User: The target is a histidine phosphatase family protein from Hyphomicrobiales.

Target sequence: MAHGPDRILFIRHAEHHSQLGITEDGMPDDQSLNARGWQRAGALIARLAQPANGDAPPDAIYASAITEDGQSRRPQQTVAPLLAFLRARGHVTYCDAYAKTAVDELAEDLMTRKGVVLVAWEHSMIPKIARRLGAKSVPSDWPTDRYDMIWRLDRSDDGWSFEEIDQGLLVGDR

Starting minibinder: GEERKKQRAKAKFYIFVAKYISKAYNNLNSGEFEKILKEFKRKLRDFLTENPDLADEFLAYLRNIDGDDLKEIGVDLDDFS

Co-folded model of the target and the binder:
């Protein structure tokens, strides 16, 4: 009797750094991805929707909610192209109901899922979410300058195994 | 400066791709699909024409994210090179 998903993939929302953020409508916005971030968002289709190694694509995608207290649009923007691609080809569940800081509630909902789950979140919260899930082997921090990693949790006999994977999508990654 | 203009052009292109990929795939089974694809192709050609120094980079990007799936939905990138 399995509890929760077989695999959870964490990604940080894509780049915002030091360049102008731009909304889906082309307007300046500090809560939105910059040019490189939008490039990464589209490129995630190649990495996660059709993985070369035969891994299954996500069955569910989570991105933090946009709320009055946490107005970042970036996690939802990061996964939007991938979500549209997957919906067109099959069933995928999408959830943007949990605020960035709602670690307990998110973790409890994640454990109701099956299969592969993708979670796009703010980097300082990812280790907290992973630890709340019982992943004891994750690093204490997600490096502040990395937008190009995947933290992969695989269900194991004693909870979760952990692997850090480079996305390898854009020039300058790694 | 000129680097800022280049970065804005790149941002607009990547947003354009994300927006139209999302729109096309969300409408695969609707009466709007052919109109959306036609608009995507027209705007793609405009981007490449307006940014000739970036055109190879833009096409390579589209091929990398999945030129085969774009071809399946009616966007043959060879038509733009």
């Amino acid at each position: 009797m399995a509890h929760g998903p077989d695999r959870i993939l964490f990604i940080r929302h894509a780049e915002h750094h030091s360049q102008l953020g731009i909304t889906e409508d082309g307007m300046p916005d500090d809560q939105s991805l910059n040019a490189r971030g939008w490039q990464r968002a589209g490129a995630l289709i190649a990495r996660l929707a059709q993985p070369a190694n035969g891994d299954a694509p996500p069955d569910a995608i989570y991105a933090s909610a946009i709320t009055e207290d946490g107005q970042s649009r970036r996690p939802q923007q990061t996964v939007a192209p991938l979500l549209a691609f997957l919906r067109a080809r099959g069933h995928v569940t999408y959830c943007d109901a949990y605020a960035k800081t709602a670690v307990d509630e998110l973790a409890e909902d994640l454990m109701t899922r099956k299969g592969v789950v993708l979670v796009a979140w703010e980097h300082s919260m990812i280790p907290k979410i992973a630890r709340r899930l019982g992943a004891k082997s994750v690093p204490s921090d997600w490096p502040t300058d990395r937008y190009d990693m995947i933290w992969r949790l695989d269900r194991s006999d004693d909870g979760w195994s952990f692997e850090e994977i480079d996305q390898g999508l854009l020039v300058g990654d790694r | 400066g000129e680097e800022r203009k280049k970065q804005r052009a790149k941002a607009k292109f990547y947003i354009f791709v994300a927006k139209y990929i999302s729109k096309a795939y969300n409408n695969l089974n609707s009466g709007e699909f052919e109109k959306i694809l036609k608009e995507f192709k027209r705007k793609l050609r405009d981007f490449l024409t307006e940014n000739p120094d970036l055109a190879d980079e833009f096409l390579a990007y589209l091929r990398n994210i999945d030129g085969d799936d774009l071809k399946e939905i009616g966007v043959d990138l060879d038509d733009f090179s």

Reply: All structures and outcomes here are computed predictions, so real binding may differ.

User: The binder's Y25, in helix 1, lies against target A84, F85 and A88 and hydrogen-bonds to R89. What does Y25E do?

Reply: Predicted binding is about the same, so the starting design remains the parent. The glutamate touches target R87, while binder I21 takes over A84 and F85, perhaps compensating for the lost ring.

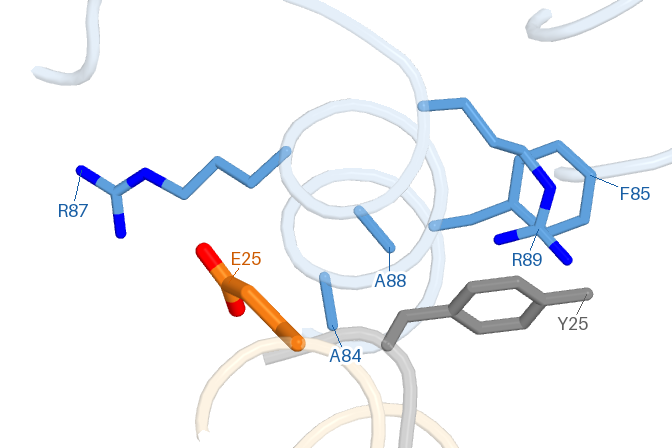
Y25E near target F85, R87 and R89, with the old side chain gray, the new one orange and target residues blue. Here and below, any dashes link polar atoms that lie close in one sampled model; a bond that most other predictions lack is treated as absent in the text.

User: What about Y14M with D66L? Y14 rests on target W38 and hydrogen-bonds to Q39; D66, in helix 3, grazes target F85.

Reply: This candidate is expected to be a weaker binder. It has no reliable placement on the target. Losing the tyrosine's contacts may be responsible, but either mutation could contribute.

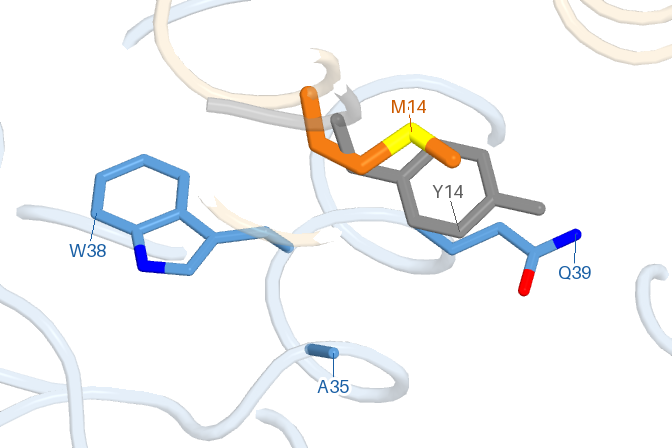
Y14M beside target A35, W38 and Q39.

User: And A18I, where the helix 1 alanine touches target W38?

Reply: The modelled interaction is about as strong as before. Isoleucine meets target G42 and P81, but binder I21, L28 and I65 lose contacts, possibly cancelling the gain.

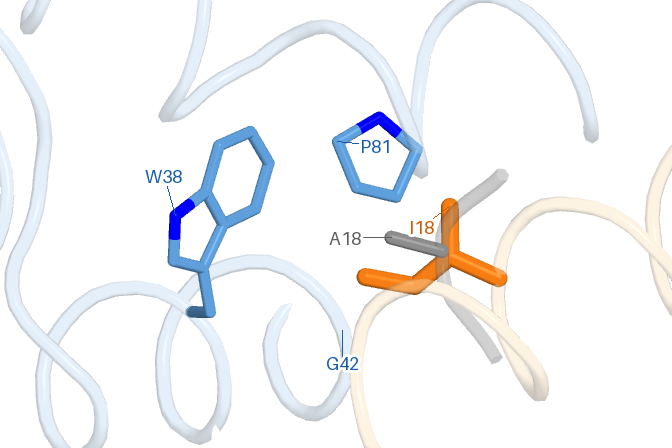
A18I among target W38, G42 and P81.

User: Binder A11 sits against target A35, and binder N64 brushes target A46. How do A11L and N64E fare together?

Reply: They are predicted to impair binding, leaving the binder's position uncertain. Leucine may crowd a snug site, though its effect cannot be separated from the glutamate's.

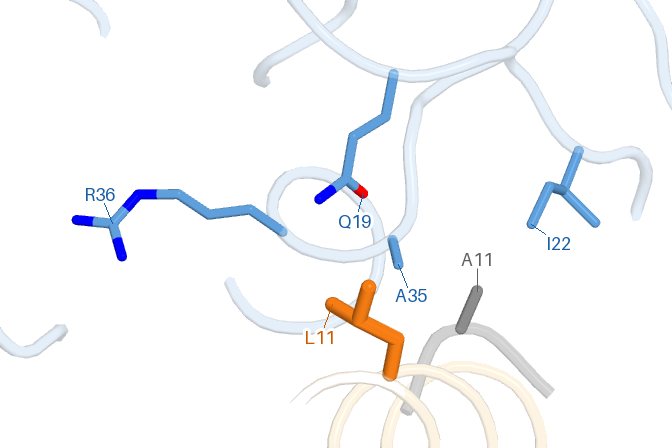
A11L near target I22, A35 and R36.

User: What about S22T with N26G? In helix 1, S22 skims target A80, P81 and A84, and N26 just reaches A84.

Reply: The modelled interaction gets stronger, and this candidate becomes the parent. T22 only grazes target A84, G26 has no lasting contact, and binder Y25 loses its hydrogen bond to target R89. The contacts don't explain the gain.

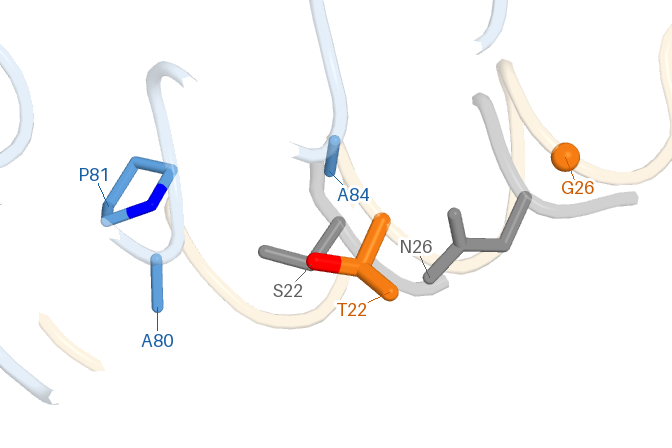
S22T and N26G beside target A80, P81 and A84.

User: Does A11G, removing the methyl group facing target A35, change anything?

Reply: Expected binding stays level, and the parent is kept. Glycine scarcely reaches A35, while binder D66 gains a salt bridge to target R89. The methyl seems dispensable here.

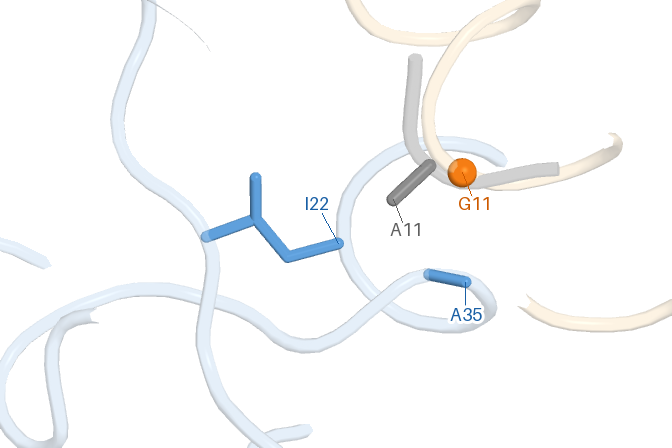
A11G near target I22 and A35.

User: What happens with Y14N, replacing the tyrosine against target W38 and Q39?

Reply: It is expected to be a much weaker binder, with no dependable bound arrangement. Asparagine can form hydrogen bonds, but is probably too short to cover W38 and reach Q39 as tyrosine does.

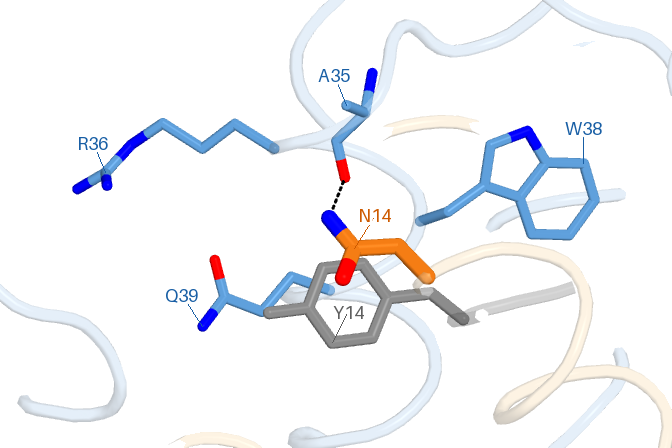
Y14N beside target W38 and Q39.

User: How about R8S with A18M? These helix 1 residues lightly touch target G26 and P81, respectively.

Reply: The modelled interaction gets weaker. Serine makes no stable contact, although methionine reaches target E24, W38 and P81. Those added contacts don't account for the decline, and neither mutation can be singled out.

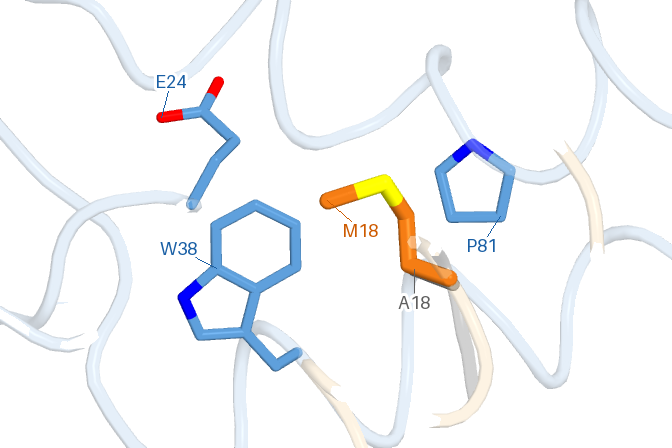
A18M among target E24, W38 and P81.

User: Y61, in helix 3, leans on target Q39 and hydrogen-bonds to its backbone. What does Y61R do?

Reply: This mutation is predicted to impair binding severely, and no trustworthy pose emerges. A flexible, charged arginine likely cannot replace a rigid ring that both packs and positions a hydroxyl group.

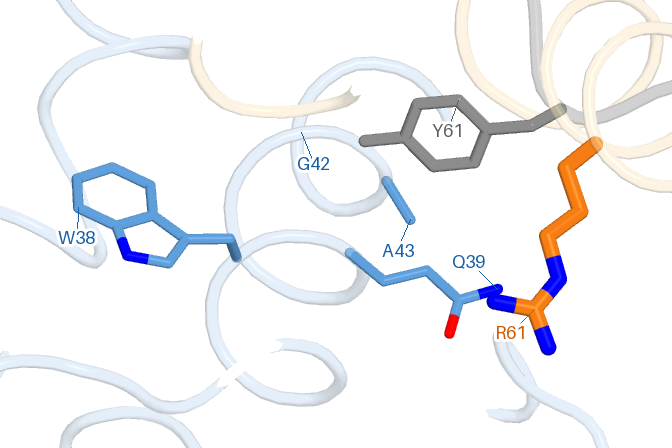
Y61R laid onto the parent's pose, near target Q39 and A43.

User: And R4K, at a helix 1 position without persistent target contact?

Reply: Predicted binding hardly moves, so R4 stays. Lysine also makes no lasting contact and keeps the positive charge, which probably explains the tolerance.

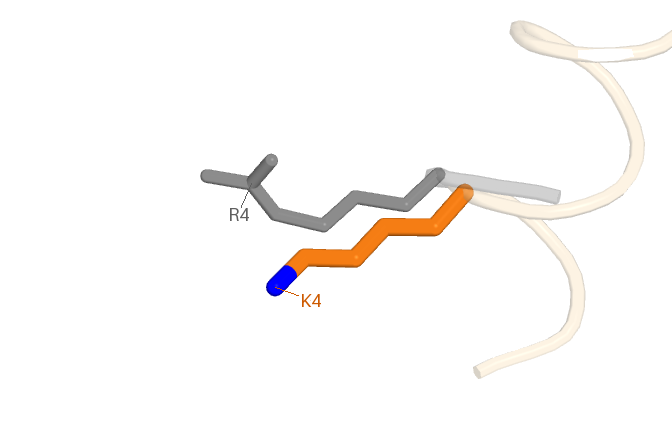
R4K with the old binder laid onto the new pose and no target residue close enough to draw.

User: What does Y25E do in the current parent, where the tyrosine rests on target A88?

Reply: Here the candidate is expected to be a weaker binder. Glutamate finds no steady partner, and no new contacts appear elsewhere. That lack of compensation may explain why the same mutation is neutral in the starting design but costly here.

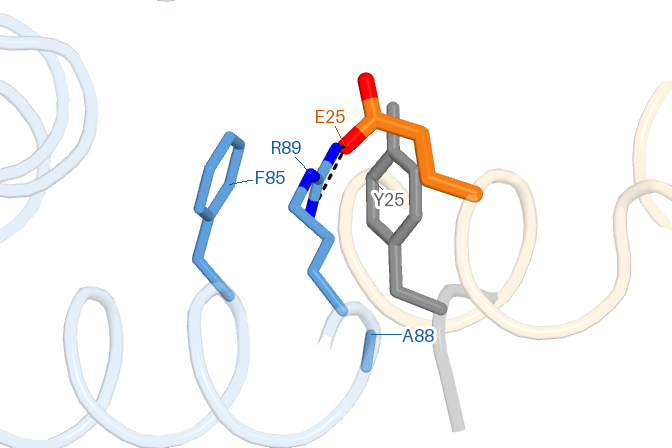
Y25E near target F85, A88 and R89.

User: Binder R8 only brushes G26 in a target loop. What about R8I?

Reply: The modelled interaction gets much stronger, making this the new parent. Isoleucine settles against target L20 and the pose shifts, bringing binder R4 onto L20 and binder K12 onto G26, though Y14 loses its hydrogen bond to target Q39. A branched hydrophobic side chain probably suits the loop's leucine better than a charged one.

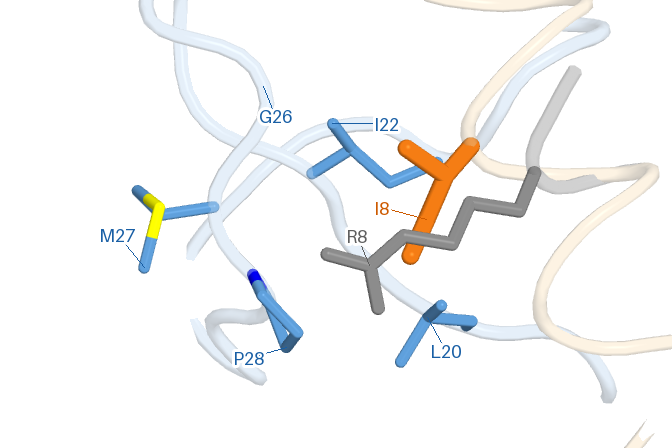
R8I beside target L20, I22 and G26.

User: How does I21N fare? This helix 1 isoleucine lies against target F85.

Reply: It is predicted to impair binding sharply. Asparagine only skims target F85 and R89, and binder T22 also loses its packing against F85. A polar amide seems a poor partner for that aromatic ring.

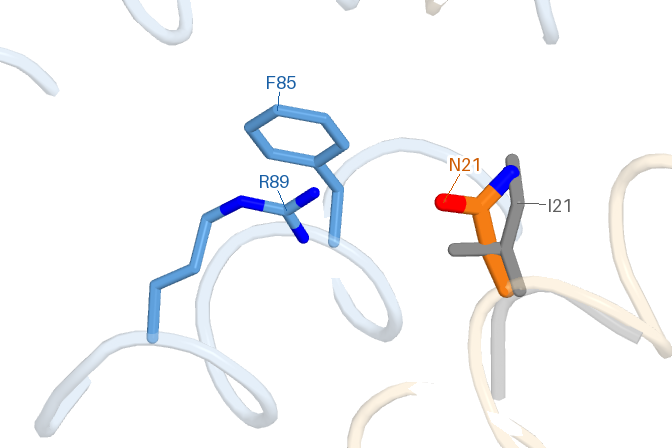
I21N near target F85 and R89, with the old binder laid onto the new pose.

User: D69, in helix 3, pairs with target Q50 and R89 in the starting design but has no steady contact in this parent. What does D69M do?

Reply: This candidate is expected to be a far stronger binder and becomes the parent. Methionine nestles against target I45, A46, Q50 and F85, while binder Y61 gains a hydrogen bond to the backbone of target A43. The flexible, nonpolar chain likely fills a mostly hydrophobic patch where aspartate is costly to bury.

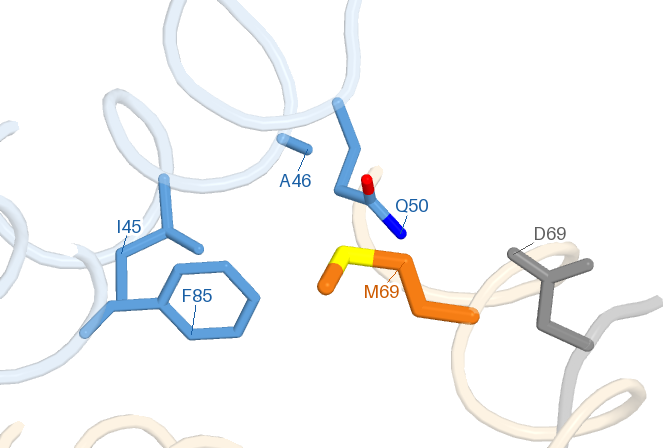
D69M among target I45, A46, Q50 and F85, with the old binder laid onto the new pose.

User: What about Q7A with I15V, both in helix 1? Q7 grazes target Q19, I22 and A35, and I15 sits on target E24 and W38.

Reply: Together they make the modelled interaction much weaker. Alanine has no stable contact, while valine keeps both of isoleucine's partners and adds target I22. However, the pose shifts, and binder R4 and I8 come off target L20. Losing that hold on the loop may be the cause, but either mutation could trigger it.

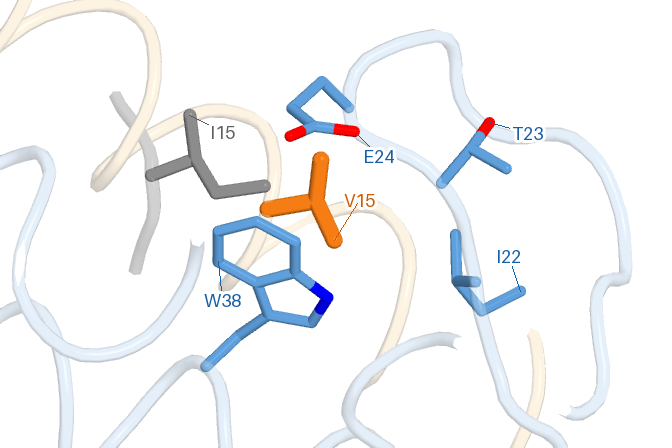
I15V beside target I22, E24 and W38.

User: Binder R4 now touches target L20 and P28. What does R4E do?

Reply: Binding is predicted to be essentially unchanged, and the parent stays. Glutamate keeps the L20 contact but not P28, suggesting that charge matters little here.

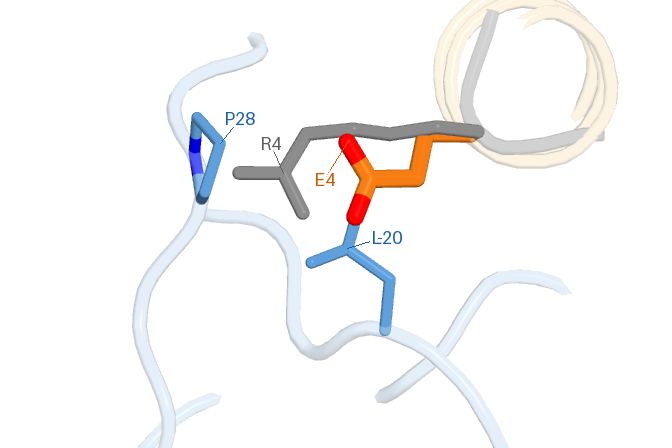
R4E near target L20 and P28.

User: Which design is best overall?

Reply: The candidate carrying R8I, S22T, N26G and D69M, which is expected to be a much stronger binder than the start.

Its sequence: GEERKKQIAKAKFYIFVAKYITKAYGNLNSGEFEKILKEFKRKLRDFLTENPDLADEFLAYLRNIDGDMLKEIGVDLDDFS

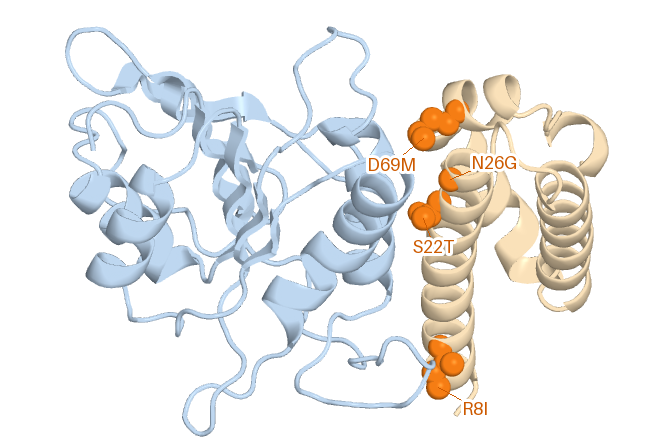
The final complex, with the target pale blue, the binder pale orange and side chains that differ from the start as orange spheres.

User: What does this target want from a binder?

Reply: The predictions favor two central tyrosines with hydrophobic contacts on either side. Binder Y14 covers target W38 and hydrogen-bonds to Q39, while binder Y61 bonds to the target backbone at Q39 and A43. On one side, isoleucine at binder position 8 engages target L20 and I22. On the other, binder I21 and M69 meet the nonpolar surface around target F85.

They also favor keeping binder Y25, along with the pairs T22 and G26, and Q7 and I15, whose individual contributions are unresolved. Binder position 4 tolerates either charge, 11 accepts glycine, and 18 accepts isoleucine.

The predictions argue against replacing either central tyrosine, putting polar or charged side chains at 8, 21 or 69, or loosening the hold on target L20. Less certainly, they also discourage extra bulk at binder position 11.